# Fitting a helical minibinder to a DUF3127 protein

How do you cover greasy rings without stranding the charges beside them? That is the problem posed by our target, a DUF3127 domain-containing protein from Bacteroidota. Its site mixes tryptophan and tyrosine with arginine, lysine and aspartate, spread over strands and loops.

Target sequence: MSFEVKGKLIFIGEVQTGQGRNGEWRKREFVIETQDTYPKQICFLLWNDKVELLDSCELNDIVQVRFQLASREYNGRWYTDATAYALQRRSMQEQDYVPATEQDDFPAGAAFTDDSEEELPF

We start from this 80-residue minibinder: SGFREKVEPVFDRSEEKYKGNKKIVSLLDFFYAYLLSLKEEIGDPAAALEGMLTMARANAVDYPELARELERDLRAALAQ

Structures and outcomes alike are computed rather than measured, with each effect inferred by comparing predicted interfaces. Every substitution is in the binder, and each mutant is built on and judged against the best design so far.

## E15F + I42V

This mutant ranks lower than the starting design, and no reliable pose emerges. E15 in helix 1 had formed a salt bridge with target R21, while I42 in helix 2 lay against target Y74. Phenylalanine removes the charge and valine shortens the hydrophobic reach, so either could be responsible.

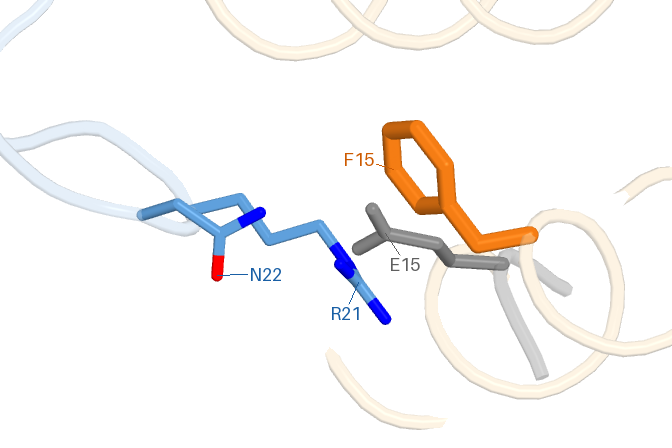
E15F near target R21 and N22, with the old side chain gray, the new one orange and target residues blue. The close-ups each come from a single predicted structure, whose polar contacts are dashed; the text follows the consensus of the predictions, so the two can differ.

## L36M + T54V

Here we get a predicted gain, and both substitutions are kept. In helix 2, L36 rested on target W25, whereas methionine only brushes W25 and Q19. In helix 3, valine grazes target A70 as well as S71. Elsewhere, binder E8 gains a salt bridge with target R21 and binder N59 leaves target F122. We cannot apportion the credit.

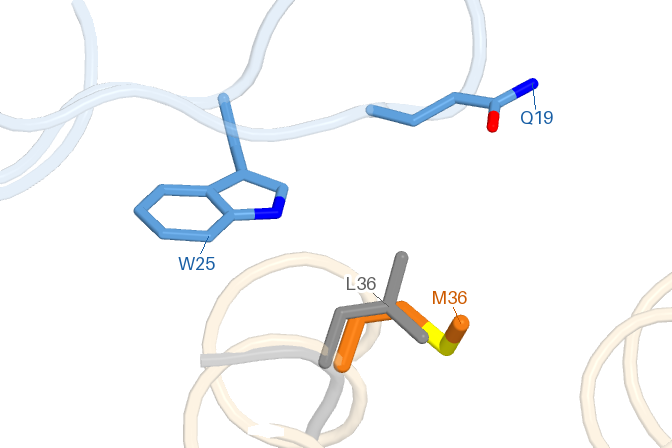
L36M beside target Q19 and W25.

## L28F + F30L + M36A

The predicted loss is large, with no dependable pose. Along helix 2, F30 had packed against target W47 and F122, L28 skimmed target R21, and M36 skimmed target Q19 and W25. Enlarging one side chain while shrinking two may reshape this face too much.

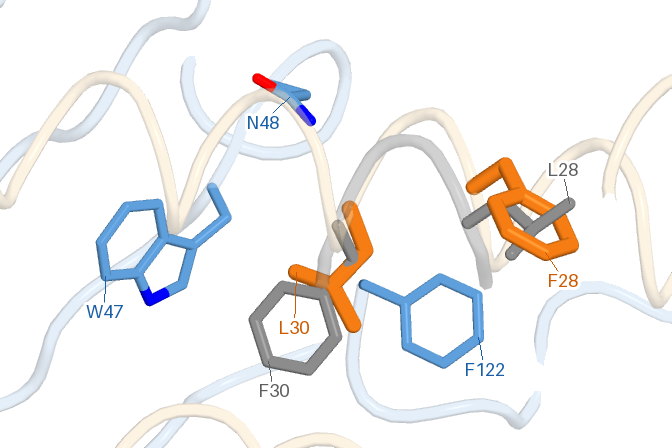
F30L and L28F, laid onto the earlier design's pose, with target W47, N48 and F122.

## R4S + M55Y

This pair is predicted to bind more weakly, and its placement is uncertain. Serine probably cannot reach target Q19 as R4 did from helix 1. Tyrosine puts a rigid ring where flexible M55, in helix 3, lightly met target A70, D81 and T83.

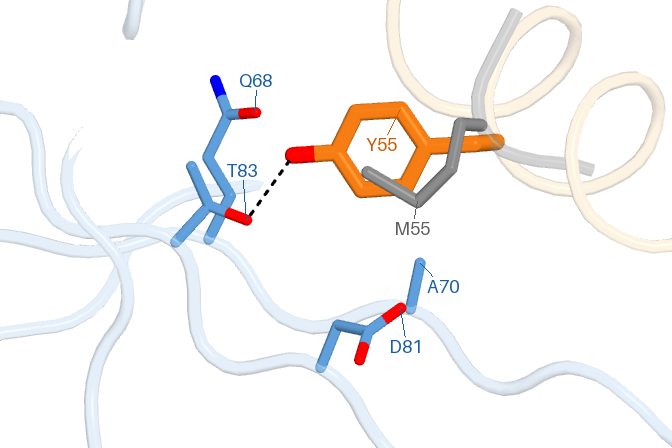
M55Y among target Q68, A70, D81 and T83.

## F11W + S26E + E40K

The mutant ranks higher, and we carry all three forward. Tryptophan keeps position 11 against target R21, offering a broader ring to the arginine's charge. In helix 2, position 26 trades a glancing contact with target F122 for one with K50, and position 40 trades target W25 for T17. As the pose shifts, binder E8 packs against target R21 and binder D29 gains a backbone hydrogen bond with target N48. Any of this could contribute.

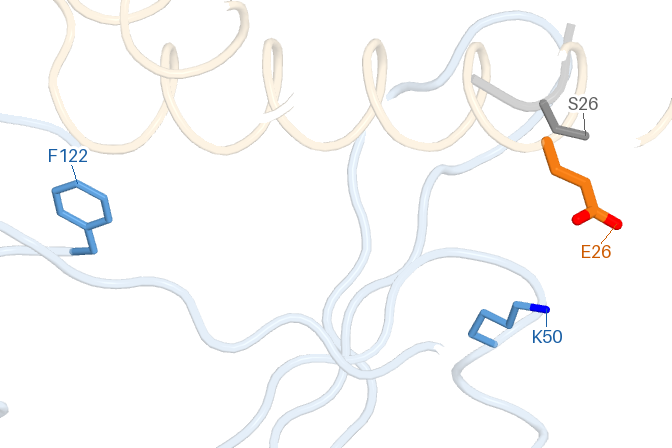
S26E with target K50 and F122.

## E41F

On its own, E41F gives a predicted loss. Neither side chain at this helix 2 position holds a steady contact with the target, yet the pose moves. The contacts do not explain the result.

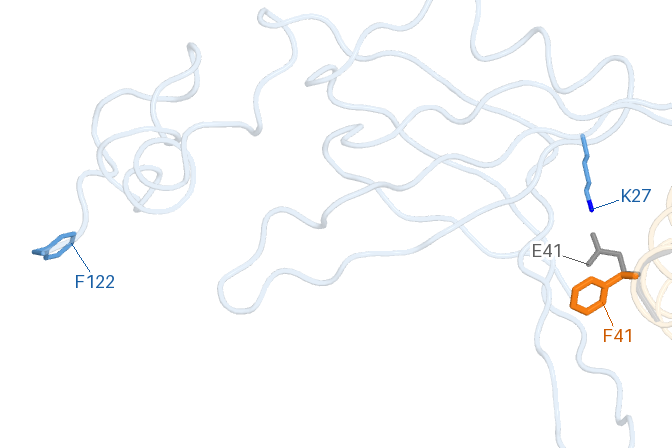
E41F with target K27 and F122.

## E8N

The ranking is essentially unchanged, so we keep E8. It had met target R21 through packing, a salt bridge and a backbone hydrogen bond; asparagine hardly reaches it. Perhaps other acids in helix 1 suffice, or a new hydrogen bond between binder D29 and target N22 compensates.

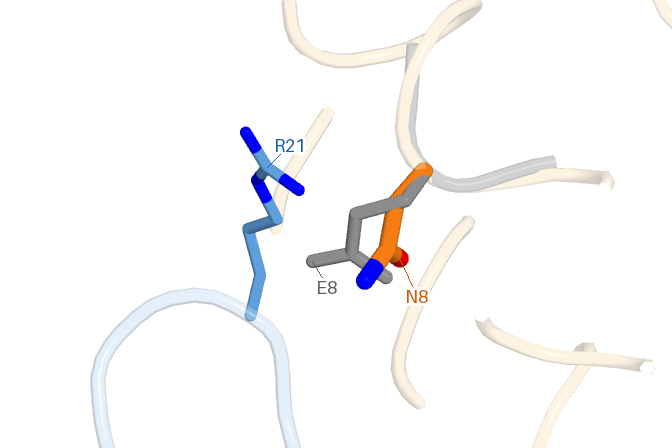
E8N beside target R21.

## F30L

This mutant ranks about level, and F30 stays. Leucine lets go of target T83 but still covers W47, while binder D44 picks up target Y74. Position 30 seems to need hydrophobic bulk more than a ring, so F30L alone is an unlikely explanation for the earlier large loss with L28F + M36A.

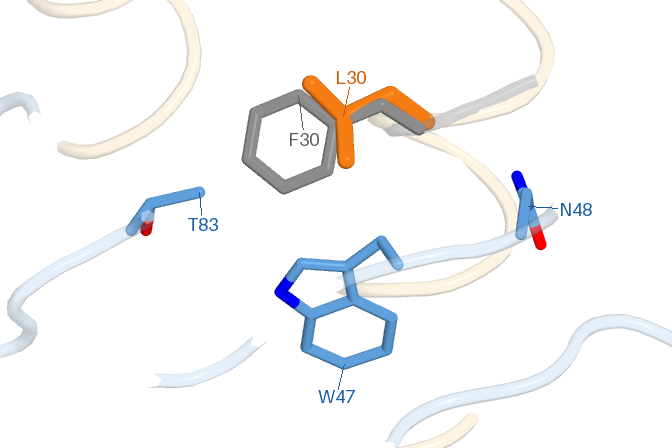
F30L with target W47, N48 and T83.

## Y32S + A33Y

Together these rank far lower, and the model cannot place the binder with confidence. In helix 2, Y32 had lain along target G20 and R21, and A33 was tucked against target W25 and W47. Serine gives up a broad surface, while tyrosine probably crowds a space that suited a methyl group.

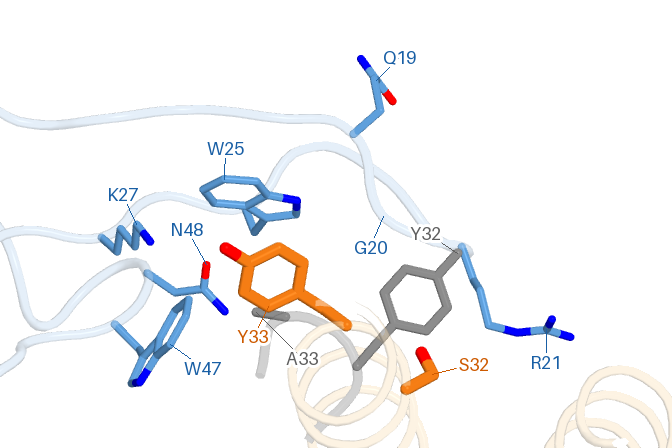
A33Y and Y32S amid target Q19, G20, R21, W25, K27, W47 and N48.

## S37G

S37G is predicted to bind more weakly. Serine, one helical turn beyond A33, had packed against target W25 and W47 and hydrogen-bonded to target K27. Glycine retains only a faint touch on W25, and the pose shifts. This small side chain appears to serve rings and charge at once.

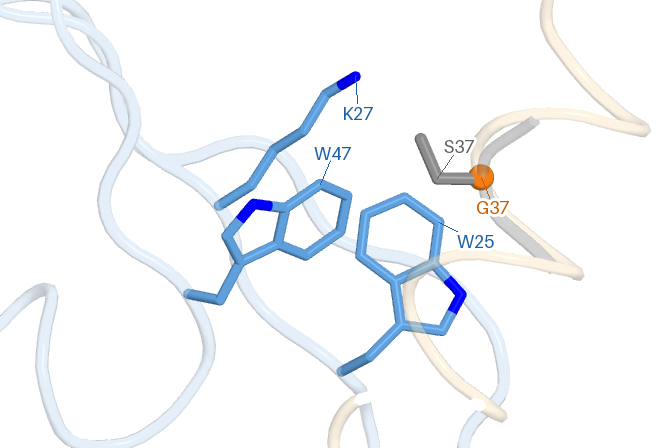
S37G with target W25, K27 and W47.

## Y32L + V54N

We see a predicted loss. Leucine keeps target R21 but loses G20, while asparagine hydrogen-bonds to the backbone of target S71. In the shifted pose, binder E41 gains a salt bridge with target R72, but binder Y34 loses its hydrogen bond to that arginine. New polar contacts need not repay what is given up.

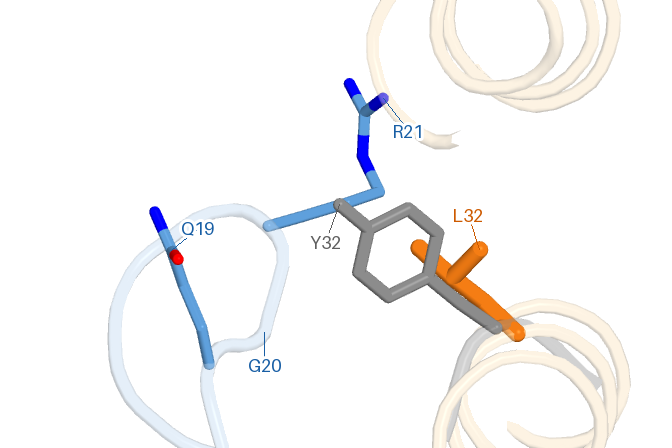
Y32L with target Q19, G20 and R21.

## W11F + A33S

The ranking drops sharply, leaving no trustworthy pose. W11 had covered target R21, but so did phenylalanine in earlier designs. Suspicion therefore falls on A33S, which brings a hydroxyl to the snug spot against target W25 and W47, though this pair cannot prove it.

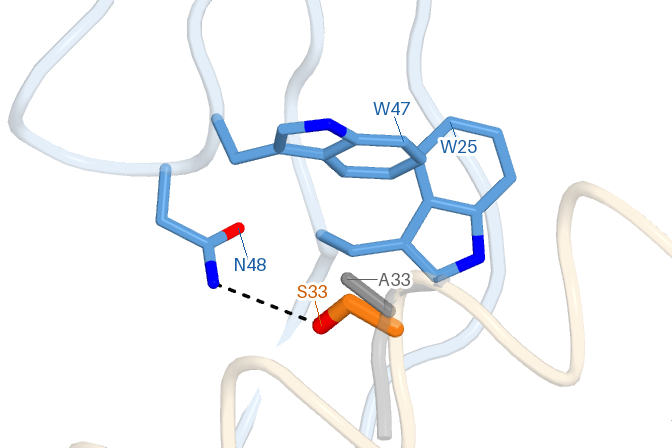
A33S with target W25, W47 and N48.

## E15N + E41Q

This mutant ranks lower, in a shifted pose. Both acids become neutral amides: position 15 goes from a salt bridge with target R21 to a passing touch, and position 41 still has no steady partner. Lost attraction to a site rich in basic residues is a plausible cause.

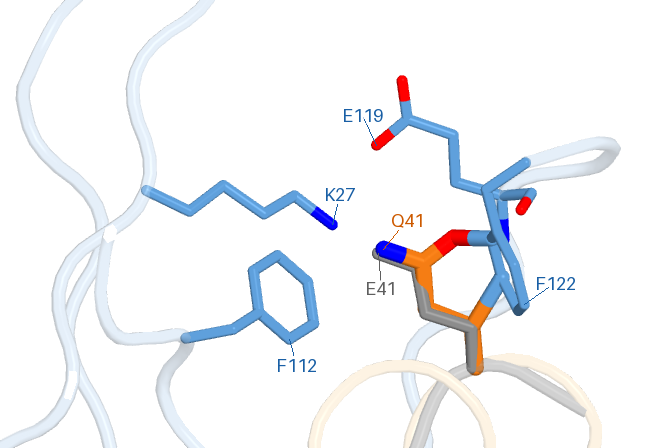
E41Q with target K27, F112, E119 and F122, the old binder laid onto the new pose.

## E15M + A33S + M55F

A large predicted loss follows, without a credible pose. E15 had paired with target R21, A33 sat against target W25 and W47, and M55 against target A70 and D81. Charge, polarity and shape change together, so no single cause stands out.

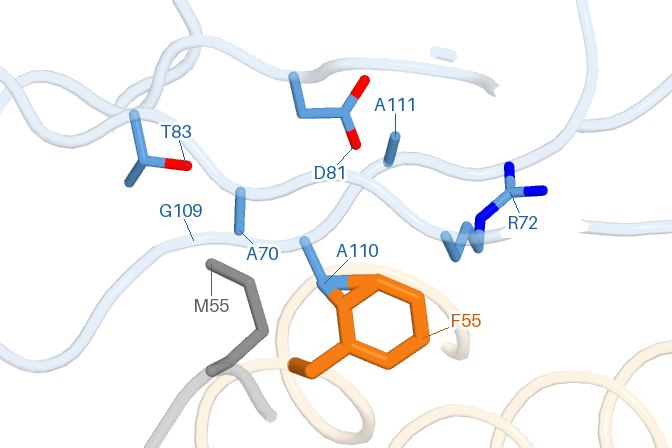
M55F with target A70, R72, D81, T83, G109, A110 and A111.

## A33N + E41D + M55L

This combination is predicted to bind far more weakly, and its pose is unresolved. Asparagine brings polar bulk to target W25 and W47, leucine adds a branch where M55 met target A70 and D81, and aspartate shortens an acid that had no steady contact. Every mutant replacing A33 has ranked far lower, which suggests a tight fit, although each carried other substitutions.

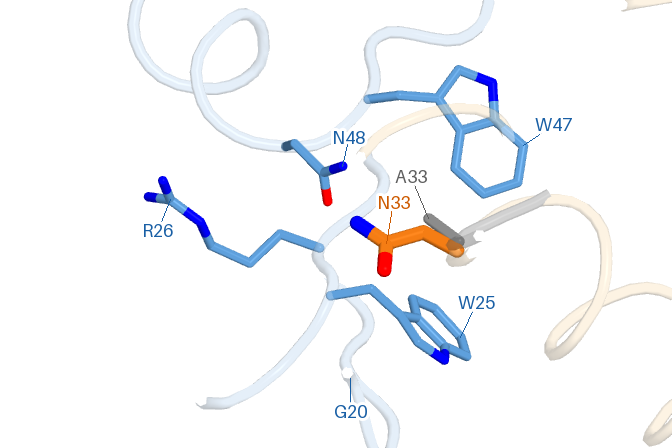
A33N, laid onto the earlier design's pose, with target G20, W25, R26, W47 and N48.

## L38R + I42L

The result is a predicted loss. In helix 2, L38 had packed against target R72; arginine instead puts positive charge near both R72 and target K27, where repulsion is likely. Leucine at 42 loses the hold on target Y74, and as the pose moves, binder E8 stops packing against target R21.

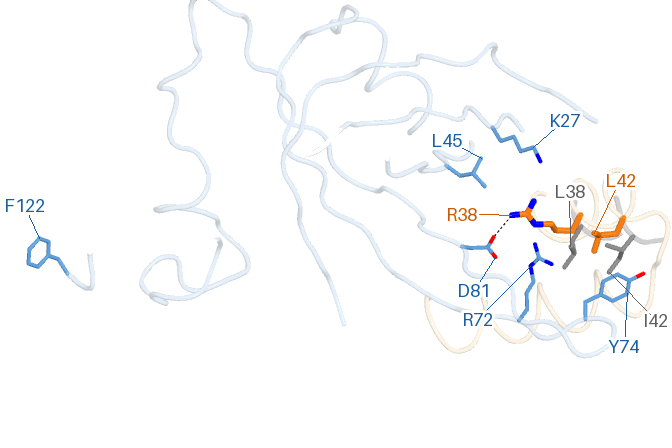
L38R and I42L with target K27, L45, R72, Y74, D81 and F122.

## M55F

Alone, M55F ranks lower. Methionine had fitted against target A70 and D81, while phenylalanine merely grazes D81 and T83. The pose shifts, costing binder E8 its packing on target R21 and binder D29 its backbone hydrogen bond with target N48. A flexible chain seems to suit this spot better than a ring.

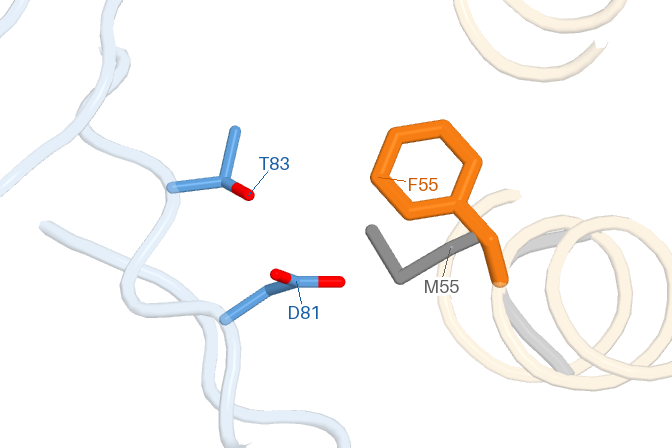
M55F with target D81 and T83, the old binder laid onto the new pose.

## D29N + K39L

This mutant is predicted to bind more tightly, so both helix 2 substitutions stay. Asparagine only brushes target N48, where aspartate had a backbone hydrogen bond, and position 39 has no steady contact before or after. Binder D44 gains packing against target Y74, but the contacts leave the improvement largely unexplained.

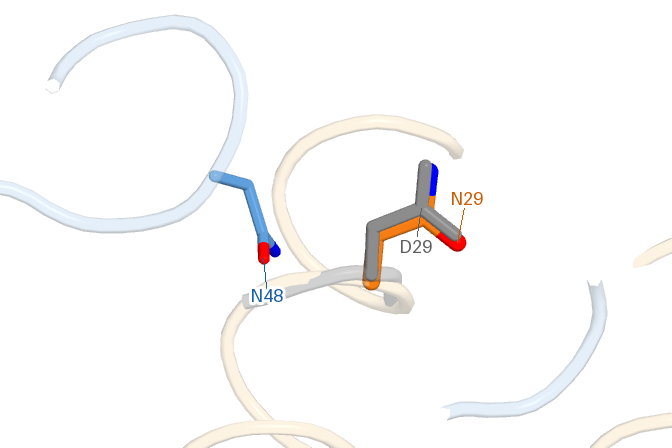
D29N beside target N48.

## L35G

L35G ranks higher and is kept. Neither leucine nor glycine makes steady contact with the target. Yet binder K40 now packs against target W25 and hydrogen-bonds to the backbone of T17, while binder D44 hydrogen-bonds to target Y74. Removing bulk may let helix 2 settle differently, an indirect effect.

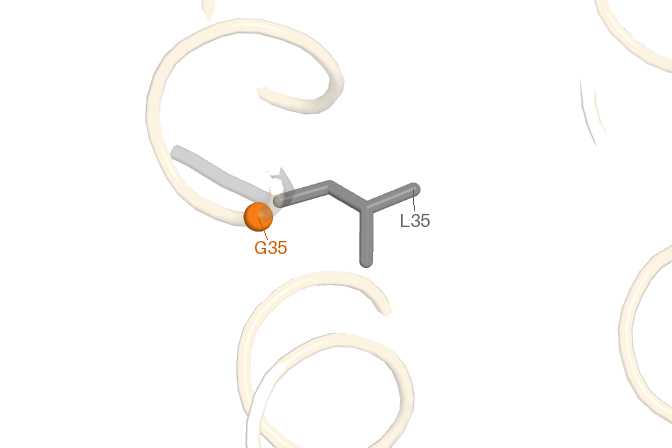
L35G, with no target residue close enough to be drawn.

## What this target asks of a binder

The best design overall carries F11W + S26E + D29N + L35G + L36M + K39L + E40K + T54V. It ranks far higher than the start, with a confidently predicted interface.

Its sequence is: SGFREKVEPVWDRSEEKYKGNKKIVELLNFFYAYGMSLLKEIGDPAAALEGMLVMARANAVDYPELARELERDLRAALAQ

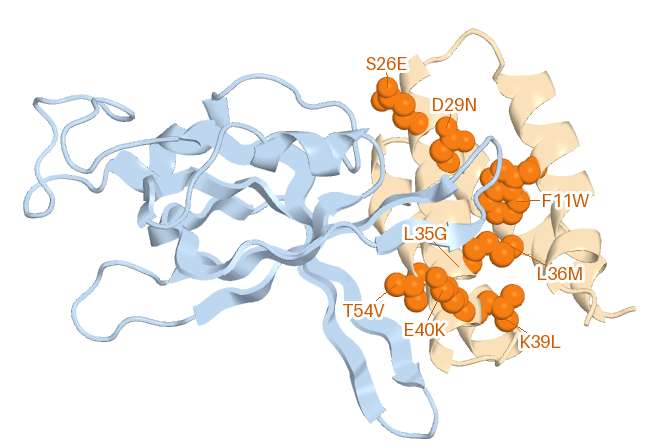
The whole final complex, target pale blue and binder pale orange, with side chains that differ from the start as orange spheres.

The predictions favor a close fit of helix 2 against target W25 and W47: alanine at binder position 33, serine at 37 to reach target K27 as well, and phenylalanine or leucine at 30. Binder Y34 adds packing and hydrogen bonds to target R72 and D81, though it was never varied.

Around target R21, they favor aromatic cover from binder positions 11 and 32 and acids on helix 1, with E15 apparently harder to spare than E8. Elsewhere, the favored binder keeps L38 against target R72, I42 against Y74, flexible M55 against A70 and D81, and E41, which ends up paired with K27.

What they discourage is larger or polar side chains at 33, glycine at 37, rings at 41 or 55, and positive charge at 38. Those at 33 and 38 were only tried in combination, so that advice is less certain.